User: How can a small helical binder cover a site where exposed leucines and valines lie among charged side chains? The target is cytochrome c556 from Roseovarius, and the minibinder has 63 residues.

Target: MTPIARPTLMASLCLALATAALAHSGVRNHAVMMRMEAMLSSKKAIERLVAMVKGQSAFDAAAADTAQQALMAHMKATPDLFRDPQSDPKSEALPLIWDTWADFERKSNSAYLAVTALDTLSLEGLRGTLLRVGNTCLDCHQTYRKEKH

Starting binder: MEEFQKLLDELRENPTREGYRKARKFLEDAQERARRSGNDDDEILFELAFDNLEYFAKINFGE

This is the structural model for those sequences.
């Protein structure tokens, strides 16, 4: 009797899915995991934009637009991602978010508006509009992100 | 950083050396607080803010 090739393919697919699951195994709370993933994606998008402005990479309007779209999606989703007071030992979010929710939501909306105002059509436009995005990120982080050692 | 943005808006409307020093000091103090907190991820955002402010000063005060 010859072994069935399907069990081998199924095992390989399950291993790939298990690998993806293990990448998130340090975070037990699903809502917190989604928040951390959104912030990581936002950080990467910001880093790409800053690299262009600083001349560390060539300006690429299509890449800048892609980064802006990612930031818009994440900033627009932020109030919903944080609305329910969920926590995890690995979360950097302060409980103050839910004590002063109106302020958190206002800061999140300011970040979204700043991102929509990014000018990704030219290097000069990007340079002239990126700082306000950065300032809104810092404003939220200084109020709502816990200190690290 | 809303305060810093307000200082920048005022400075752009009326460029003065005093306004620049006030904005720069605010940024230096904010960066120091972030560094003491251990939040290294914010450093790139402070670099952007400092670069922008120094460019402003070069254009308006230091030809």
């Amino acid at each position: 009797m010859t072994p069935i090739a399907r069990p081998t393919l199924m095992a390989s697919l399950c291993l790939a899915l298990a690998t993806a699951a293990l990448a998130h195994s340090g975070v037990r709370n699903h809502a917190v995991m989604m928040r951390m993933e959104a912030m990581l994606s936002s950080k990467k998008a910001i880093e790409r934009l800053v690299a262009m402005v600083k001349g560390q990479s060539a300006f690429d309007a299509a890449a800048a637009d892609t980064a802006q779209q990612a930031l818009m999606a994440h900033m627009k989703a932020t109030p919903d991602l944080f609305r329910d007071p969920q926590s995890d030992p690995k979360s950097e979010a302060l409980p103050l978010i839910w004590d002063t929710w109106a302020d958190f939501e206002r800061k999140s909306n300011s970040a979204y508006l700043a991102v929509t105002a990014l000018d990704t059509l030219s290097l000069e436009g990007l340079r002239g509009t990126l700082l306000r995005v950065g300032n809104t990120c810092l404003d939220c982080h200084q109020t709502y992100r816990k200190e690290k050692h | 950083m809303e305060e810093f943005q307000k200082l920048l808006d005022e400075l752009r409307e009326n460029p003065t050396r005093e306004g620049y020093r006030k904005a720069r000091k605010f940024l230096e103090d904010a960066q120091e607080r972030a560094r003491r907190s251990g939040n290294d991820d914010d450093e790139i955002l402070f670099e952007l803010a400092f670069d922008n402010l120094e460019y402003f000063a070069k254009i308006n005060f230091g030809e």

Model: It has to shield nonpolar surface from water while leaving charges solvated or paired. All structures and binding changes here are predictions, not measurements.

User: What does Ile44Ala/Asp51Gln do, in the binder's third helix?

Model: Predicted affinity is lower, so the start remains the working design. Alanine loses isoleucine's contacts with target Glu47 and Val50, and glutamine gives up a salt bridge to target Lys54. Either loss could be responsible.

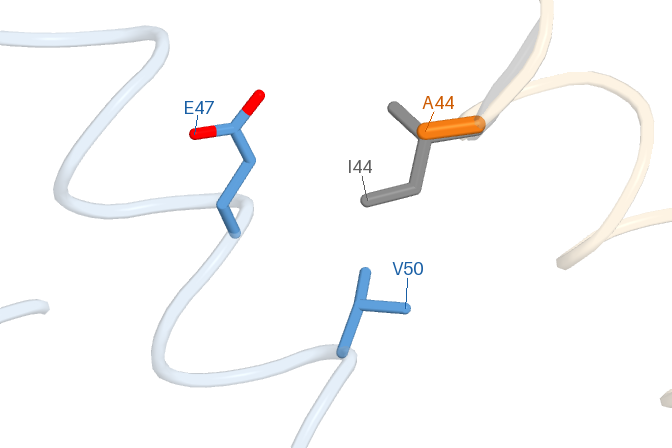
Ile44Ala with target Glu47 and Val50: old side chain gray, new one orange, target residues blue. Only one of the repeated predictions is pictured each time, with dashes for its possible hydrogen bonds; the discussion ignores those that don't recur across predictions.

User: And Gln31His, in the second helix?

Model: This variant is superior by the score and becomes the working design. Neither side chain makes lasting contact with the target. Binder Asp42 now rests against target His141, but the contacts offer no clear explanation.

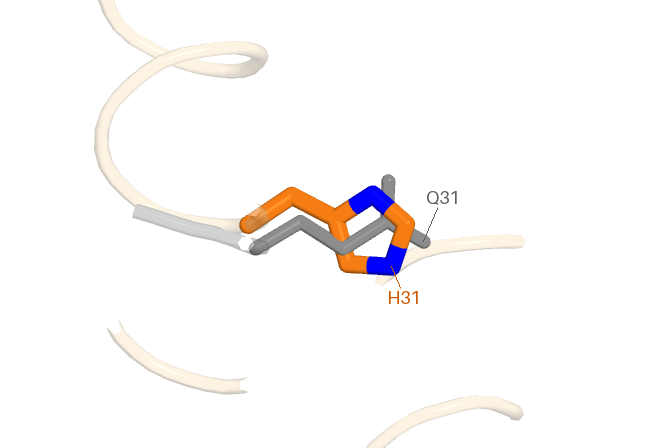
Gln31His, with no target residue near enough to draw.

User: What about Met1Leu, at the amino terminus?

Model: The modelled interaction gets weaker, and Met1 stays. Leucine keeps the contact with target Leu138 and the backbone hydrogen bond to Asp139, but loses packing against target Asn135, Asp139 and Gln142. Methionine's longer, unbranched chain probably fits better.

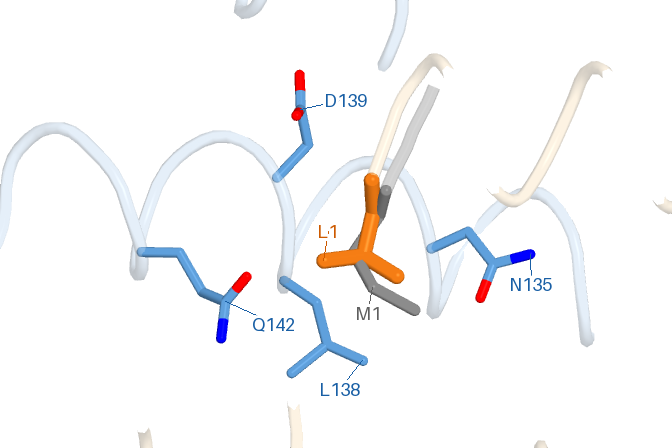
Met1Leu beside target Asn135, Leu138, Asp139 and Gln142.

User: How does Leu48Lys/Ala49Val fare, in the third helix?

Model: It is a far poorer predicted binder and is dropped. Binder Leu48 lies against target Leu130 and Leu131, while Ala49 only grazes the latter. The variant cannot be placed reliably. Burying a charge among leucines is a plausible cause, though valine may contribute.

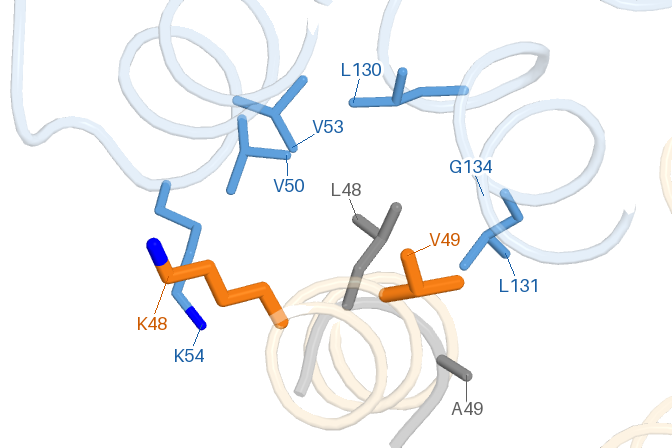
Leu48Lys/Ala49Val with target Val50, Val53, Lys54, Leu130, Leu131 and Gly134.

User: And Met1Lys?

Model: It is computed to be unfavorable, so methionine remains. Lysine hydrogen-bonds to the backbone of target Gln142 but makes none of methionine's packing contacts, again suggesting that this packing matters.

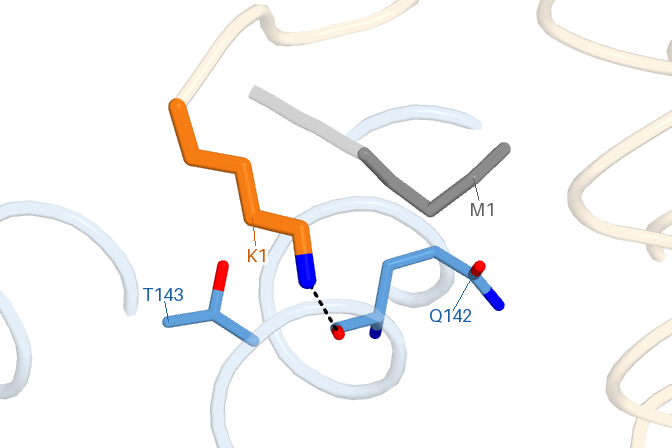
Met1Lys near target Gln142 and Thr143, with the old binder overlaid on the new pose.

User: What about Asp9Glu/Ala49Lys, in the first and third helices?

Model: Predicted affinity is much lower, and neither edit is kept. Position 9 loses its salt bridge to target Arg132. Lysine reaches target Asn135 and Leu138, hydrogen-bonding to the former, while binder Phe4 loses touch with that asparagine. The broken bridge, crowding by lysine, or both could explain it.

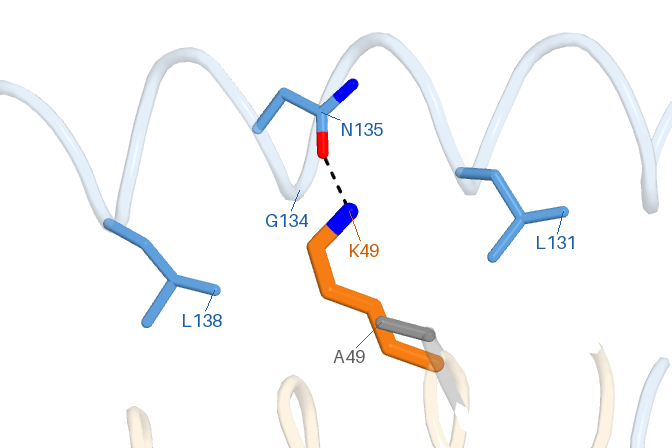
Ala49Lys among target Leu131, Gly134, Asn135 and Leu138.

User: And Leu45Asp/Asn52Gln, both in the third helix?

Model: The pair is far inferior by the score and is discarded. The original residues sit against target Leu138 and Leu131, respectively, whereas the variant has no dependable bound arrangement. A carboxylate on nonpolar surface is probably costly, but the two edits are not separated.

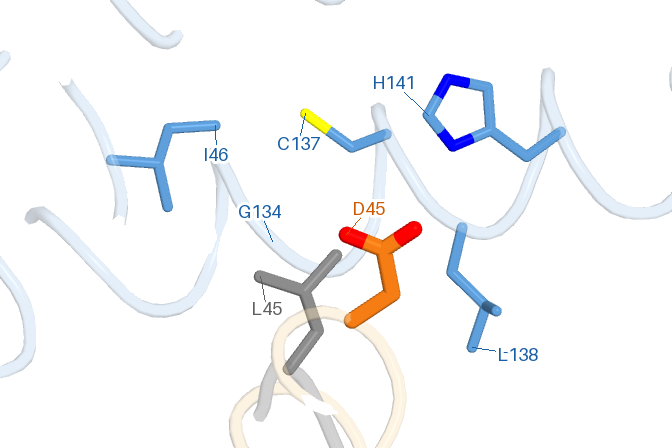
Leu45Asp with target Ile46, Gly134, Cys137, Leu138 and His141.

User: What happens with Leu8Tyr, in the first helix?

Model: The modelled interaction gets stronger, and Tyr8 joins the working design. Like leucine, it lies on target Leu131. Binder Phe4, Leu48 and Asp51 gain packing against target Leu131, Val50 and Lys54, respectively, although binder Met1 and Phe4 shed other contacts. The larger ring may help the neighboring side chains settle.

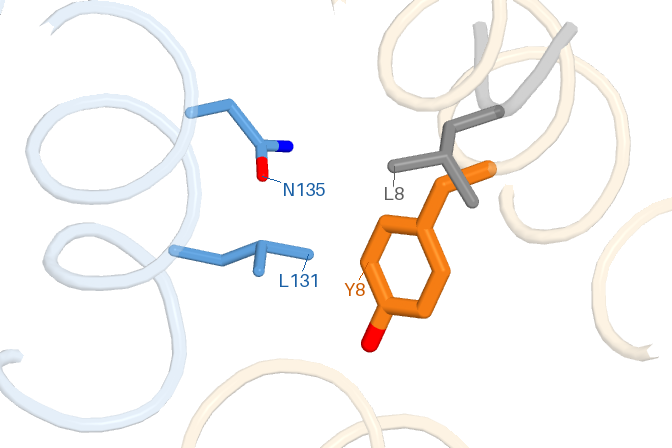
Leu8Tyr beside target Leu131 and Asn135.

User: And Leu45Lys?

Model: It is computed to be strongly unfavorable, so leucine stays. With lysine replacing the side chain that covers target Leu138, the binder's placement becomes uncertain. This single edit suggests that the spot tolerates charge poorly.

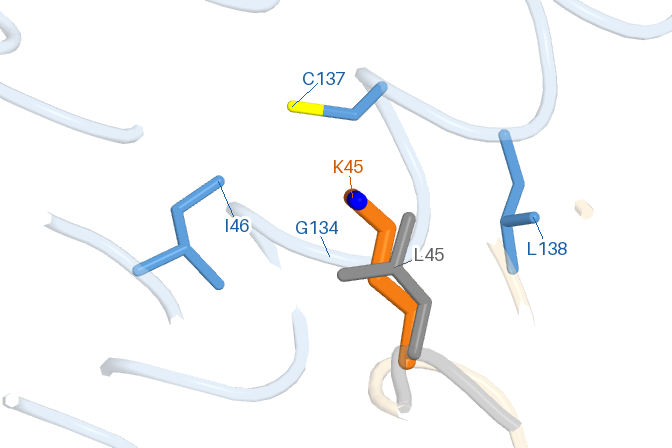
Leu45Lys with target Ile46, Gly134, Cys137 and Leu138.

User: How about Leu48Val?

Model: This is a poorer predicted binder and is set aside. Leucine spans target Val50 and Leu130, while valine touches target Leu130 and Leu131. It seems too short to bridge the two target helices, and a restored salt bridge from binder Asp51 to target Lys54 does not compensate.

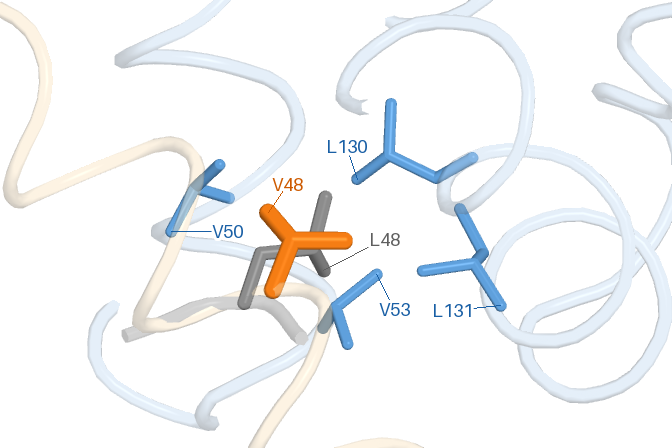
Leu48Val among target Val50, Val53, Leu130 and Leu131.

User: What does Phe46Leu do, in the same helix?

Model: The modelled interaction gets much weaker, so Phe46 is retained. Both residues touch target Leu138. Elsewhere, binder Asn39 loses a hydrogen bond to the backbone of target Lys146, and binder Ile44 leaves target Glu47. The ring may brace the interface, but the contacts do not fully explain so large an effect.

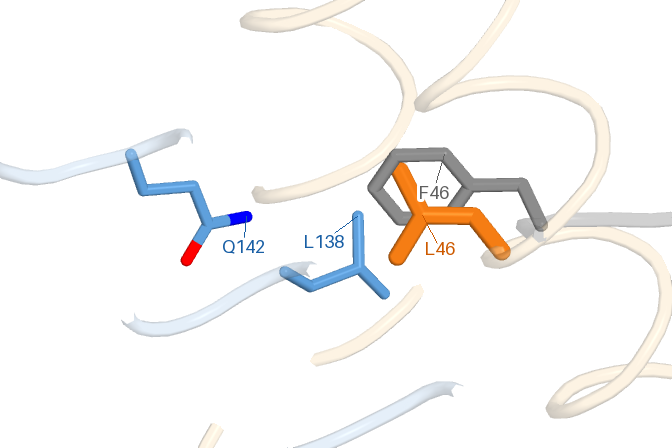
Phe46Leu beside target Leu138 and Gln142.

User: And Glu2Met, at the start of the first helix?

Model: Predicted affinity is higher, and the edit is carried forward. Glutamate pairs with target Arg106 but sits near the like charge of target Asp139. Methionine instead lies along target Asn135, Thr136 and Asp139. Added packing and relief of repulsion probably outweigh the lost salt bridge.

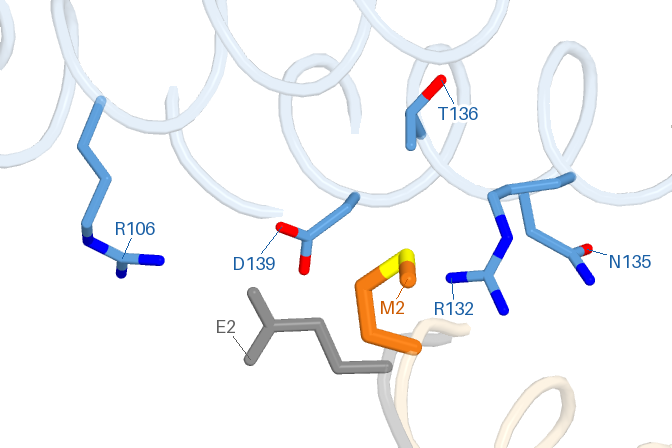
Glu2Met with target Arg106, Arg132, Asn135, Thr136 and Asp139.

User: What about Leu45Phe?

Model: Predicted affinity is about unchanged, and the working design keeps leucine. The ring holds the contact with target Leu138 and adds target Gly134 and Cys137. Nonpolar character apparently matters more here than extra bulk.

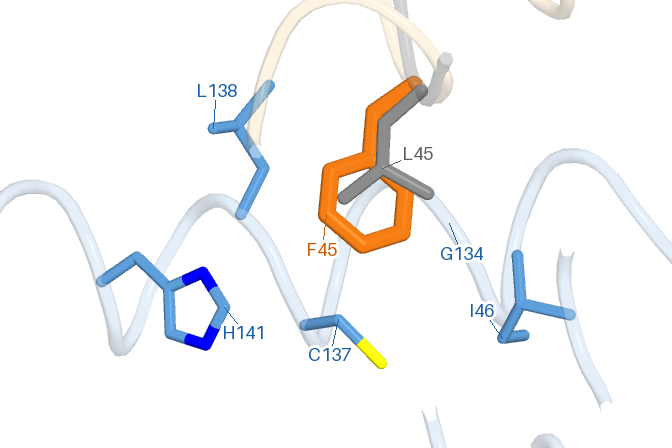
Leu45Phe with target Ile46, Gly134, Cys137, Leu138 and His141.

User: And Phe4Tyr/Asn39Trp, in the first helix and the loop before the third?

Model: The variant is a better predicted binder, and both edits enter the working design. Position 4 still touches target Leu131. Tryptophan preserves asparagine's contact with target Arg145 and hydrogen bond to the Lys146 backbone, and adds packing across target His141, Gln142, Lys146 and Glu147. That broad coverage may help, but neither edit appears alone.

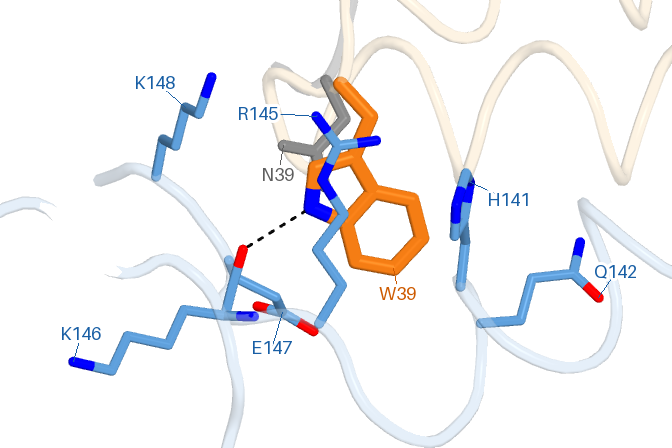
Asn39Trp with target His141, Gln142, Arg145, Lys146, Glu147 and Lys148.

User: How does Asp51His fare?

Model: It is roughly level by the score, so aspartate stays. Both residues lean on target Lys54. Histidine also touches target Val53 and hydrogen-bonds to its backbone, without evident benefit.

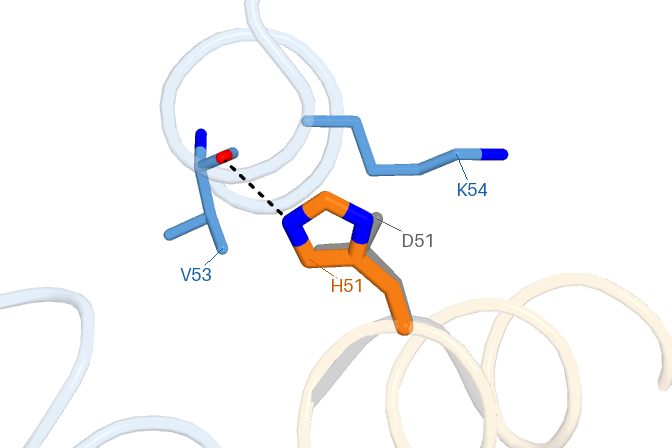
Asp51His beside target Val53 and Lys54.

User: And Ala49Ile?

Model: It is inferior by the score and is not adopted. Isoleucine meets target Leu131 more fully than alanine, but binder Tyr4, Leu48 and Asp51 lose their packing against target Leu131, Val50 and Lys54, respectively. Bulk here may displace neighbors, which would also fit the paired variants containing valine or lysine.

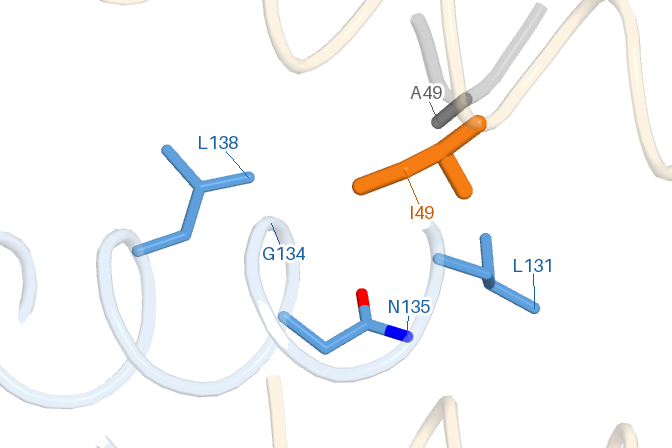
Ala49Ile among target Leu131, Gly134, Asn135 and Leu138.

User: What about Asp40Glu/Asp51His, in the third helix?

Model: The modelled interaction is about as strong as before, and neither edit is kept. Neither acid at position 40 engages the target consistently, and histidine repeats its contacts with target Val53 and Lys54.

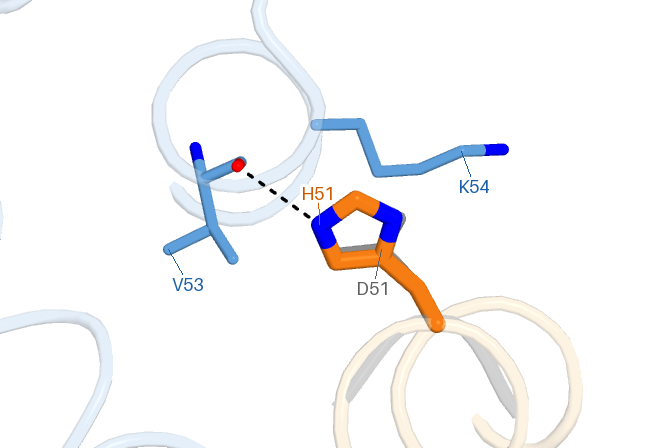
Asp51His in the paired variant, with target Val53 and Lys54.

User: Which design is best overall?

Model: The one carrying Glu2Met/Phe4Tyr/Leu8Tyr/Gln31His/Asn39Trp. It is a far better predicted binder than the start, with a confidently modelled interface.

Final binder: MMEYQKLYDELRENPTREGYRKARKFLEDAHERARRSGWDDDEILFELAFDNLEYFAKINFGE

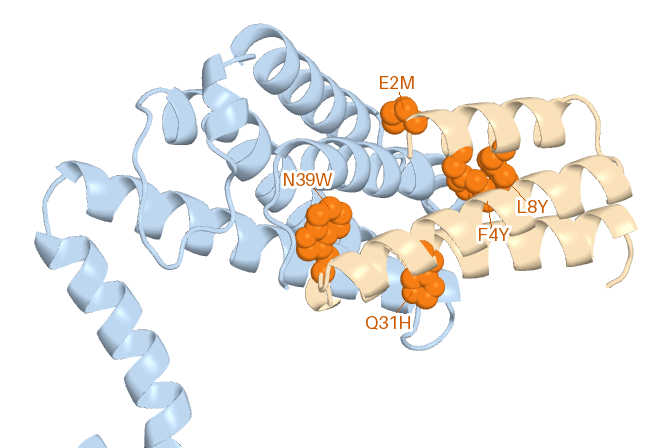
The final complex, with the target pale blue, the binder pale orange and changed side chains as orange spheres.

User: So what does this target want from a binder?

Model: The predictions favor a nonpolar center over target Val50, Leu130, Leu131 and Leu138. On the binder, that means leucine or phenylalanine at 45, phenylalanine at 46, leucine at 48, a small residue at 49 and tyrosine at 8, probably with isoleucine at 44. They also favor methionines at 1 and 2 near target Asn135, the pairing of binder Tyr4 with Trp39, and, for unclear reasons, binder His31.

Around that center, binder Asp9, Asp42 and Glu47 pair with target Arg132, Arg145 and Lys54, respectively, though none is edited alone. The predictions argue against charge at binder position 45 and probably 48, smaller side chains at 46 or 48, bulk at 49, and an acid at 2 beside target Asp139.